# Side-chain swaps in a nanobody against ribosomal protein L7/L12

The starting design is a nanobody modelled with its CDR3 lying along a strand of 50S ribosomal protein L7/L12 from Bacteria candidate phyla. All structures and binding outcomes here come from computed models of the complex, not from measurements.

Target: MSEKELLVNLVESIEAAKSSLKAAEKWAQKLSEKMGIPSSKVEQLAQEKSLENYNDADEPRVIEGVFDGQNMIDGTGSTYPVPANYASKSKLVEGDRLKLNIADNGAFIYKQIELIPRTLIVGNLVLEGSQYQVLADNKVYNVLYASVTFYRAQVGDQVTVIVPEGGKSKYAAIENVIPQSHSETEF

Starting nanobody: EVQLVESGGGLVQPGGSLRLSCAASGRTFSRYDMGWYRQAPGKGRELVAGIGPSGSPIGYADSVKGRFTISRDNAKNTLYLQMNSLRPEDTAVYYCAFHVFSPDGPTLEFIIYWGQGTLVTVSS

Modelled complex:
């Protein structure tokens, strides 16, 4: 089948789908007339209910991707937001695999699928400009600001961090804080 | 379920300010991590700022640090985003969101529930 014939078949299928949608609209109008409800009110209610929280039902709603230290990236290169609090609480590491399910109401539901091999290292928390970093094993790793605040870490503390085996990452995940003797530490 | 309604969007000149509000229904507002997200035309949603249940911890995207301030008023069930020194690249639909860690067998799910969005346009 030629490319021209494929295109014609596709356009015909699209037009058939449009006709089916128009028929559904007509049936909705007939039903609203029988119920004594203005058709404009029914259309408004349907739009309020369906469009804001619903994607095309035929599209994939389950997306798998890899955590890059800040976001999830799927196989097409699309990025999806991973909240820093989730990354911190779940101790996500660059390379971890995530599954995103987009629910009918539009909610994003993340689950961890597979954790990459990882190792624990100890380093010191420092602040370089506005970027928190951990100095460990003659390397510098970024850490998320939210991780520092979640663990209540302070510059100068020793921290245990999680990195990919081989230590080839820009980000490290904070596992635990080993507080130094700070006089300003609060409960 | 909690319902989220954003307001405060509009047209503003570069260098101007806007304050976004998000009204939440539900008695459990104070239990949730909250966030502001934005979606520019043709792009995915991105995190702008997050805030914990008691008003901490707070985190900002690098692109808005020092210009935007997230806050919450748990007595009023309201989340705020003060946006100062606005730039054309801040033009987006801004979404209020709350975050839930939900048990699912031996693991925890992380769930983002979105509001309706409010449009912010920064243009001369």

Numbering is sequential along each chain, not by an antibody scheme. Binder Phe110 and Ile112 form backbone hydrogen bonds with target Tyr110 and Phe108, respectively, and both rest against target Pro83. Binder Asp33 and Asp104 form salt bridges with target Lys89 and Lys111, while CDR2 reaches a target helix at Thr149. Each variant is compared with the parent sequence, the best design so far. Swapped residues always belong to the binder.

## 1. Ile58Thr and Ile112Leu

Ile58 in CDR2 grazes target Tyr145 and Thr149, while Ile112 sits against target Pro83 and Phe108. The variant ranks far lower, with no reliable pose. Leucine may suit the strand pairing less than β-branched isoleucine, but neither swap is isolated.

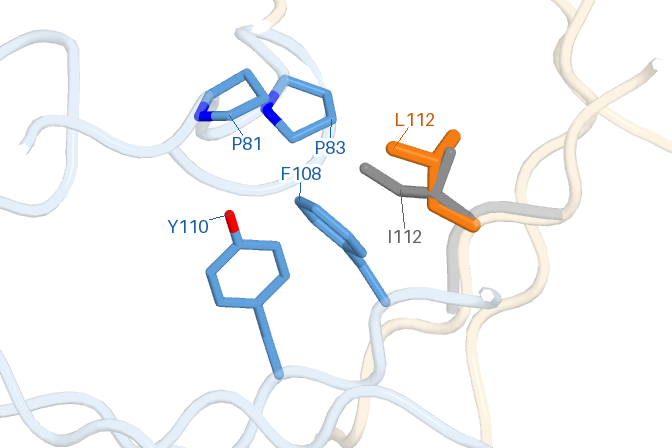
Ile112Leu overlaid on the parent pose, with the old side chain gray, the new one orange and target residues, including Pro83 and Phe108, blue. Dashes in these pictures mark polar contacts in a single prediction; the text follows the consensus of the predictions, so the two can differ.

## 2. Glu109Ile

Glu109 in CDR3 leans on target Ile109. Predicted affinity is essentially unchanged, and the parent sequence stays. The new isoleucine only brushes target Ile109 and Tyr110, while binder His99 and Phe101 gain contacts with target Asn85. The negative charge appears dispensable.

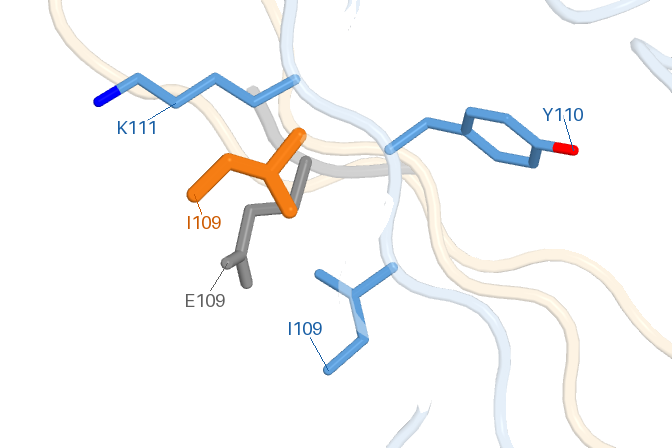
Glu109Ile beside target Ile109, Tyr110 and Lys111.

## 3. Phe101Tyr, Asp104Gln and Tyr113Val

In CDR3, Phe101 contacts target Tyr86 and Lys89, Asp104 pairs with target Lys111, and Tyr113 covers target Ala107. This combination scores far below the parent sequence and cannot be placed confidently. Losing the salt bridge or the ring at 113 could contribute.

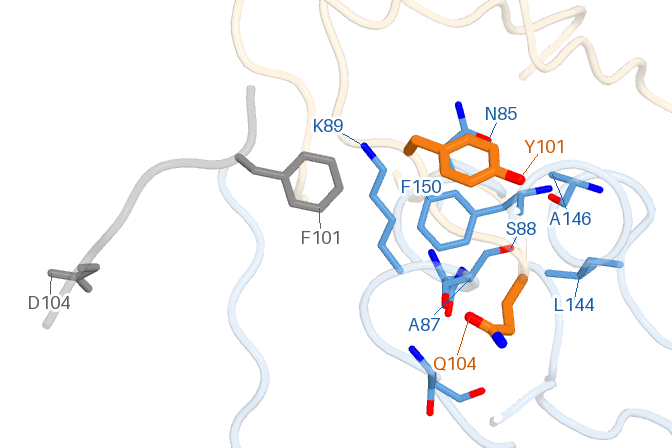
Phe101Tyr and Asp104Gln overlaid on the parent pose, with target Asn85, Lys89 and Phe150.

## 4. Ser102Val, Glu109Ile and Ile111Thr

Ser102 in CDR3 has no consistent partner, while Glu109 and Ile111 both touch target Ile109. Predicted affinity increases, making this the parent sequence.

In a shifted pose, binder Ile109 meets target Lys111, and Thr111 retains target Ile109. Binder His99 and Phe101 reach target Asn85, and binder Thr107 reaches target Gln112. Threonine may preserve a strand-friendly shape while adding polarity, though the gain cannot be assigned to one swap.

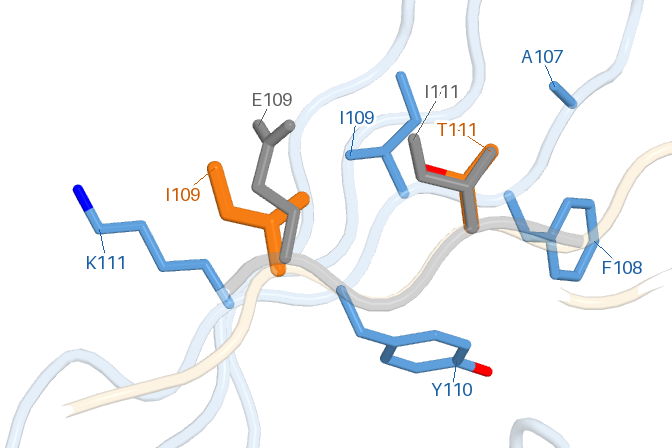
Ile111Thr and Glu109Ile near target Ile109 and Lys111, with the old binder overlaid on the new pose.

## 5. Asp33Glu, Asp104Leu and Thr111Val

Asp33 in CDR1 hydrogen-bonds to target Asn85 and pairs with target Lys89. Asp104 pairs with target Lys111, and Thr111 touches target Ile109. The variant ranks far lower and lacks a dependable pose. Lengthening one acid and removing the other may disrupt both salt bridges.

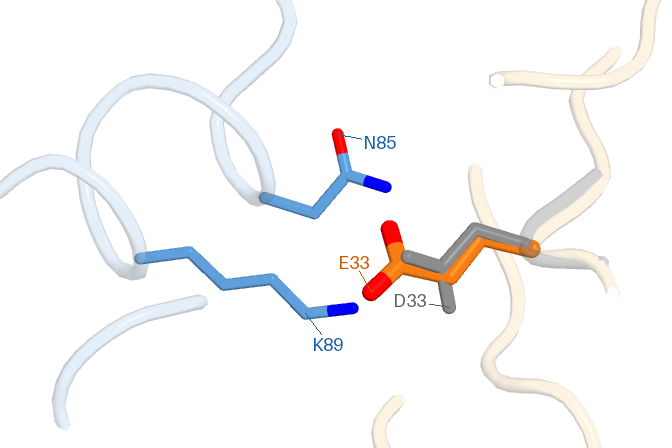
Asp33Glu overlaid on the parent pose near target Asn85 and Lys89.

## 6. Tyr113Gln

Tyr113 lies against target Ala107. The swap is expected to reduce affinity. Glutamine hardly reaches the alanine, suggesting that a broad ring covers this small nonpolar patch better than a flexible amide.

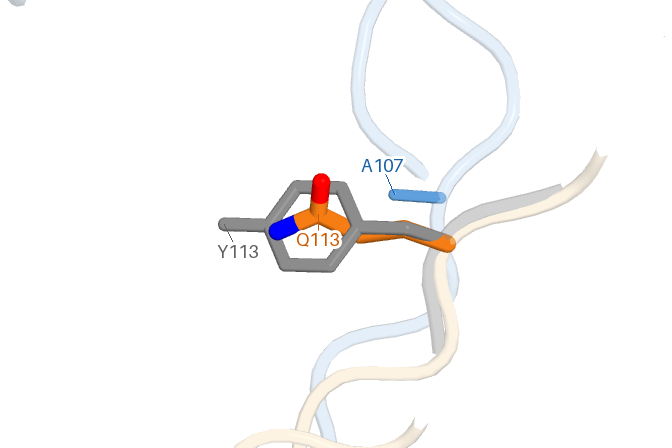
Tyr113Gln beside target Ala107, with the old binder overlaid on the new pose.

## 7. Pro57His, Val100His and Thr107His

Pro57 in CDR2 contacts target Thr149 and Phe150. In CDR3, Val100 has no regular partner and Thr107 meets target Gln112. The variant ranks about level and is not kept.

As the pose moves, His57 retains target Phe150 and His107 finds target Leu115. Binder Ile58 and Lys65 gain contacts with target Thr149 and Tyr145, respectively, so gains may offset losses.

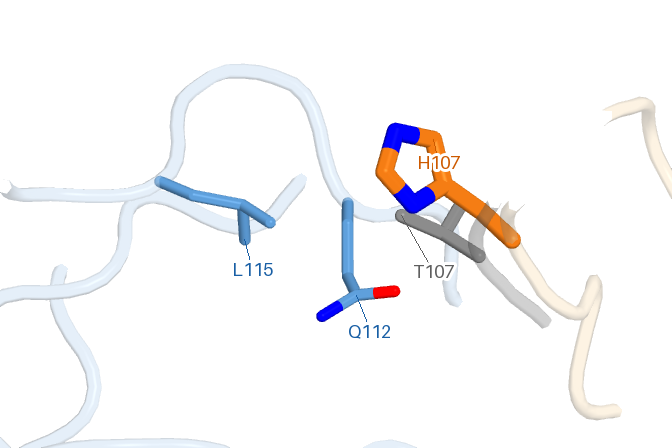
Thr107His with target Gln112 and Leu115.

## 8. Gly59Ile, Pro103Phe and Ile109Met

Gly59 in CDR2 and Pro103 in CDR3 make no lasting contact, while binder Ile109 rests on target Lys111. Predicted affinity decreases sharply. Ile59 meets target Tyr145 and Ala146, Phe103 finds no partner, and Met109 skims target Ile109 and Tyr110. Bulk at 59 might drive the accompanying pose shift, though any of the swaps could be costly.

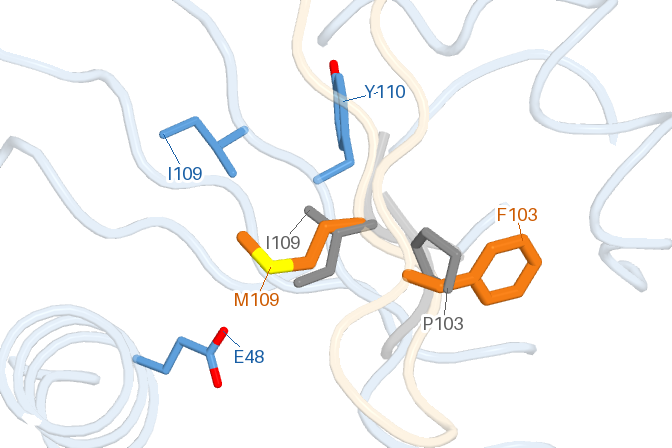
Ile109Met and Pro103Phe with target Glu48, Ile109 and Tyr110, the old binder overlaid on the new pose.

## 9. Tyr32Val, Leu108Val and Tyr113Pro

Tyr32 in CDR1 lacks a stable contact, while Leu108 and Tyr113 in CDR3 touch target Lys89 and Ala107, respectively. The variant scores far below the parent sequence, and its placement is uncertain. Proline could distort the backbone beside the paired strand, although its effect is not isolated.

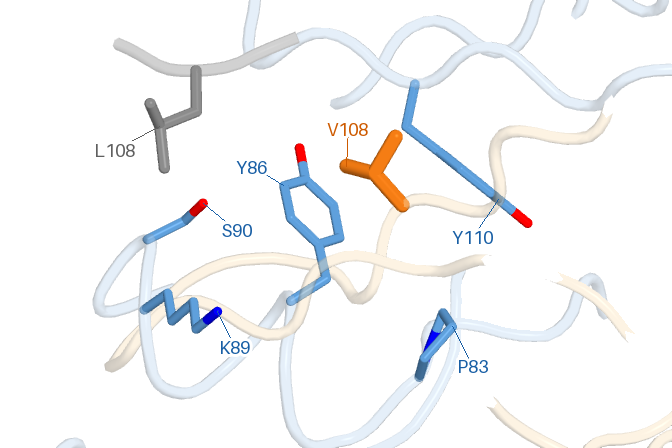
Leu108Val overlaid on the parent pose near target Tyr86 and Lys89.

## 10. Arg31Lys

Arg31 in CDR1 has no persistent target contact. Predicted affinity holds about steady, leaving the parent sequence in place. The pose shifts, but lysine also goes unpartnered, consistent with a charge-preserving swap outside the interface.

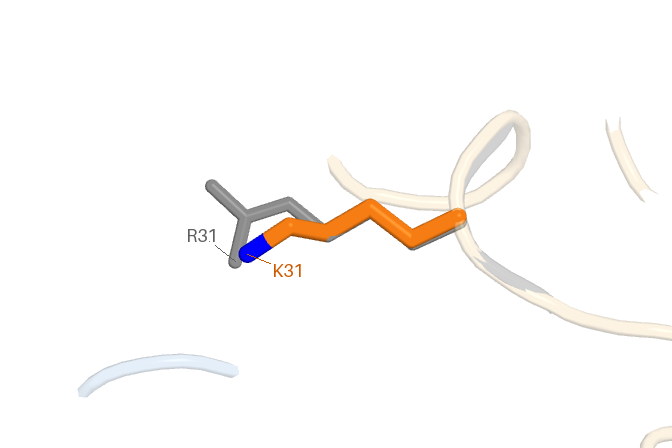
Arg31Lys with the old binder overlaid on the new pose and no target residue close enough to draw.

## 11. Gly59Ser and Asp104Pro

Gly59 has no settled partner, and Asp104 pairs with target Lys111. The variant scores alongside the parent sequence and is not adopted.

Ser59 touches target Ala146 in a shifted pose. The salt bridge disappears, as do some contacts with target Asn85 and Lys89. New contacts with target Ala84, Ser130 and Lys111 may compensate, so this bridge seems replaceable.

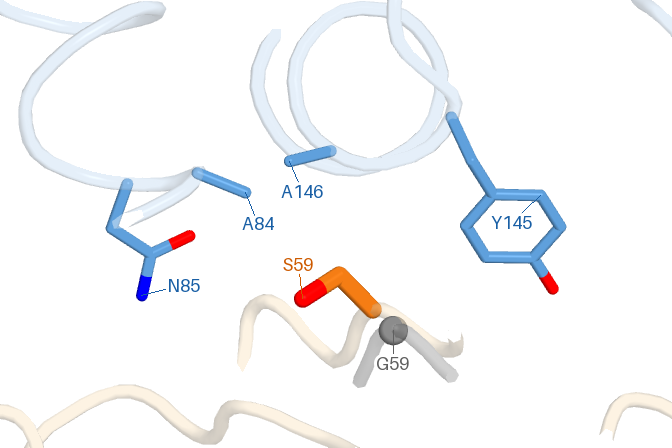
Gly59Ser near target Ala84, Tyr145 and Ala146.

## 12. Ile58Thr and Phe101Tyr

Ile58 lightly touches target Tyr145 and Thr149, while Phe101 lies against target Asn85, Tyr86 and Lys89. The pair ranks higher and is carried forward.

Thr58 keeps the same light contacts. Tyr101 retains target Tyr86 and Lys89, but both it and binder His99 lose target Asn85. These contacts do not explain the gain. Both swaps appeared earlier in much lower-ranked variants, showing how companions can mask a swap's effect.

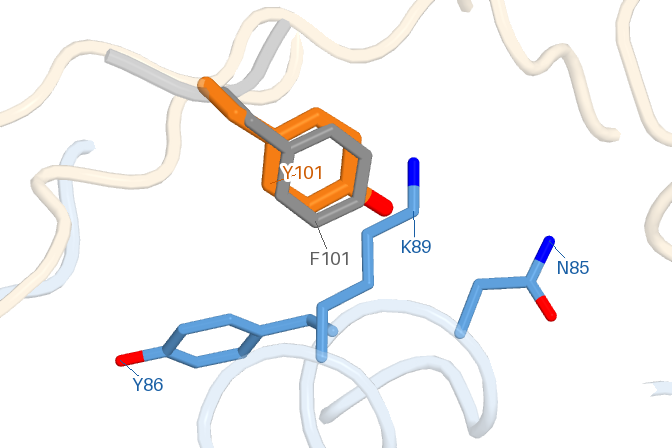
Phe101Tyr beside target Asn85, Tyr86 and Lys89.

## 13. Tyr101Gln and Tyr113Asp

Tyr101 contacts target Tyr86 and Lys89, and Tyr113 covers target Ala107. These swaps are expected to reduce affinity greatly. In the altered pose, Gln101 keeps only target Lys89, Asp113 grazes target Ala107, and binder Phe110 loses its packing against target Tyr110. Removing both rings probably sacrifices nonpolar contact.

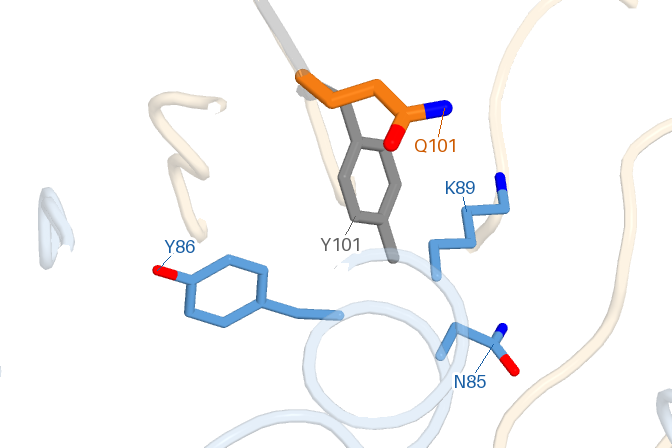
Tyr101Gln beside target Asn85, Tyr86 and Lys89.

## 14. Thr111Asn

Thr111 sits against target Ile109. The variant ranks far lower. Asparagine keeps that contact, but the pose shifts, with binder Ile109 gaining target Lys111 and binder Leu108 losing target Lys89. Asparagine's weaker preference for strand geometry may unsettle the neighboring backbone bonds.

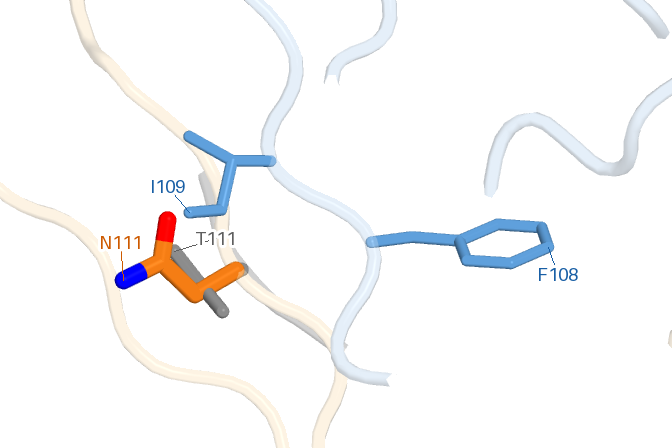
Thr111Asn near target Phe108 and Ile109, with the old binder overlaid on the new pose.

## 15. Leu108Glu and Ile112Phe

Leu108 touches target Lys89, while Ile112 bonds to the backbone of target Phe108 and nestles against its ring and target Tyr110. Predicted affinity decreases steeply, and no trustworthy pose emerges. Phenylalanine may crowd the site, or glutamate may poorly replace a nonpolar contact despite the nearby lysine.

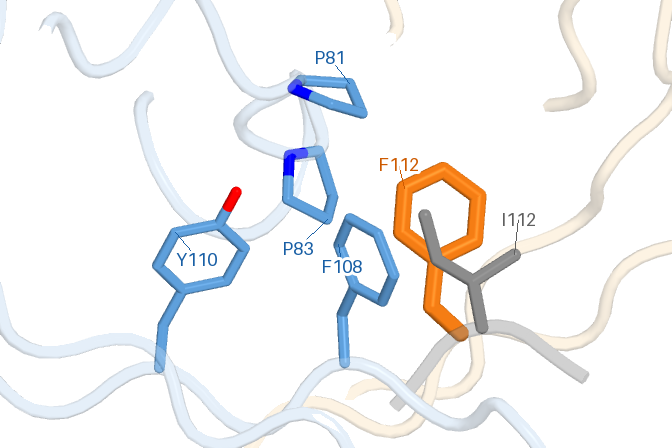
Ile112Phe with target Pro83, Phe108 and Tyr110.

## 16. Thr111Tyr

Thr111 contacts target Ile109 from the middle of the paired strand. This variant scores below the parent sequence. Tyrosine preserves the contact, and binder Ile109 gains target Lys111 as the pose moves. Tyrosine suits strands but is bulky, which may explain a loss smaller than asparagine's.

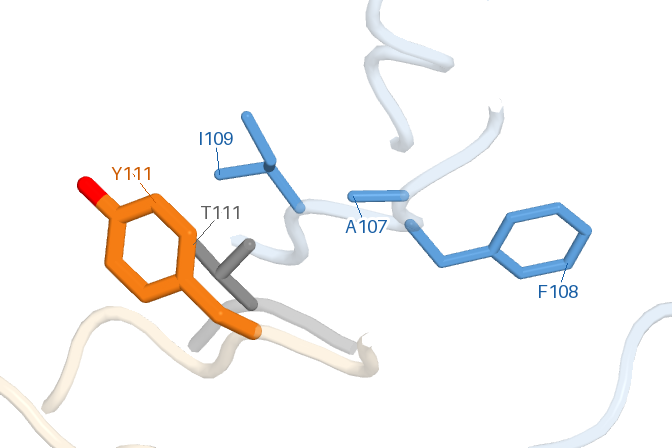
Thr111Tyr near target Ala107, Phe108 and Ile109.

## 17. Phe110Val

Phe110 sits among target Pro83, Tyr86 and Tyr110, sharing a backbone hydrogen bond with the last. The swap is expected to enhance affinity and joins the parent sequence.

Valine keeps all these contacts while the pose shifts. New hydrogen bonds involving backbone atoms link binder Tyr101 and Leu108 to target Tyr86, and binder Thr58 to target Thr149, although Leu108 leaves target Lys89. The smaller, β-branched side chain may let the surrounding loops settle closer.

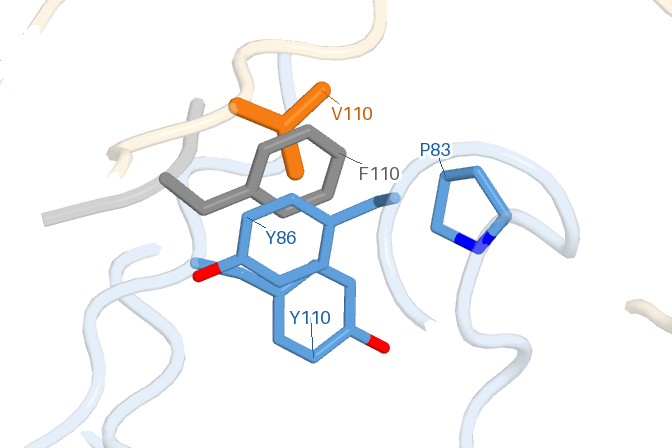
Phe110Val among target Pro83, Tyr86 and Tyr110.

## 18. Gly59Lys

Gly59 now just brushes target Tyr145. The variant ranks lower. Lysine reaches target Ala84, but the binder moves, losing its salt bridge to target Lys89 and CDR2 contacts with target Thr149 and Phe150. Given the serine and isoleucine variants, space here may be limited.

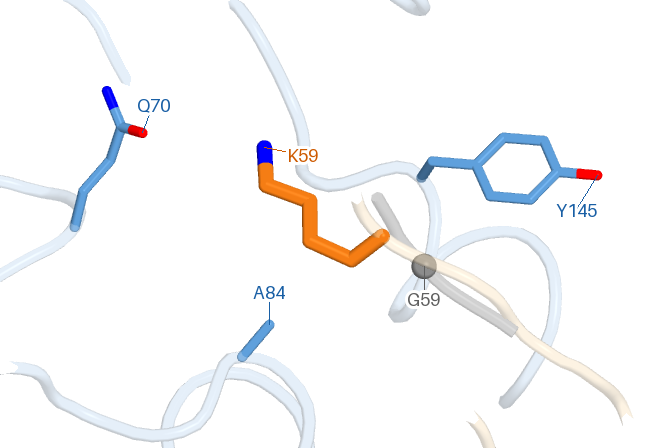
Gly59Lys near target Gln70, Ala84 and Tyr145.

## The final design and what the target favors

Variant 17 is the overall best, ranking far higher than the start with a confidently predicted interface. It carries Ile58Thr, Phe101Tyr, Ser102Val, Glu109Ile, Phe110Val and Ile111Thr.

Final nanobody: EVQLVESGGGLVQPGGSLRLSCAASGRTFSRYDMGWYRQAPGKGRELVAGIGPSGSPTGYADSVKGRFTISRDNAKNTLYLQMNSLRPEDTAVYYCAFHVYVPDGPTLIVTIYWGQGTLVTVSS

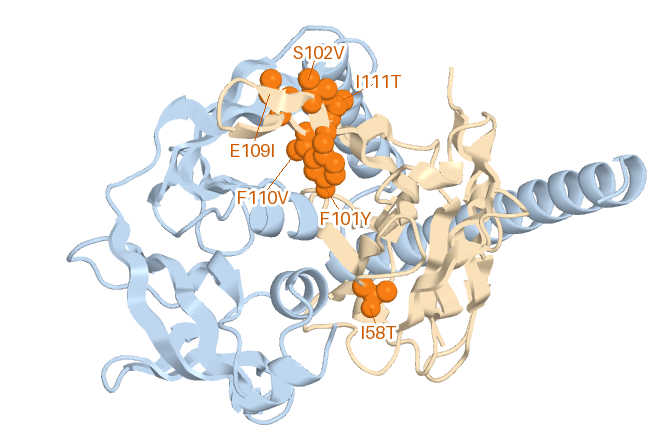
The final complex, with the target pale blue, the binder pale orange and side chains that differ from the start as orange spheres.

The predictions favor a CDR3 strand paired with target Phe108 and Tyr110, built from compact, β-branched residues: binder Val110, Thr111 and Ile112. They also favor aromatic rings at binder 113, over target Ala107, and at 101, against target Tyr86 and Lys89. Single swaps support the preferences at 110, 111 and 113, while the others are inferred from combinations.

Around this core, the favored model keeps binder Asp33 paired with target Lys89, binder Leu108 against target Tyr86, and CDR2 beside target Thr149 and Phe150. The charges at binder 104 and 109 appear less important. The predictions argue against large side chains at binder 59, asparagine or tyrosine at 111, and removing the ring at 113, and more tentatively against reshaping Ile112.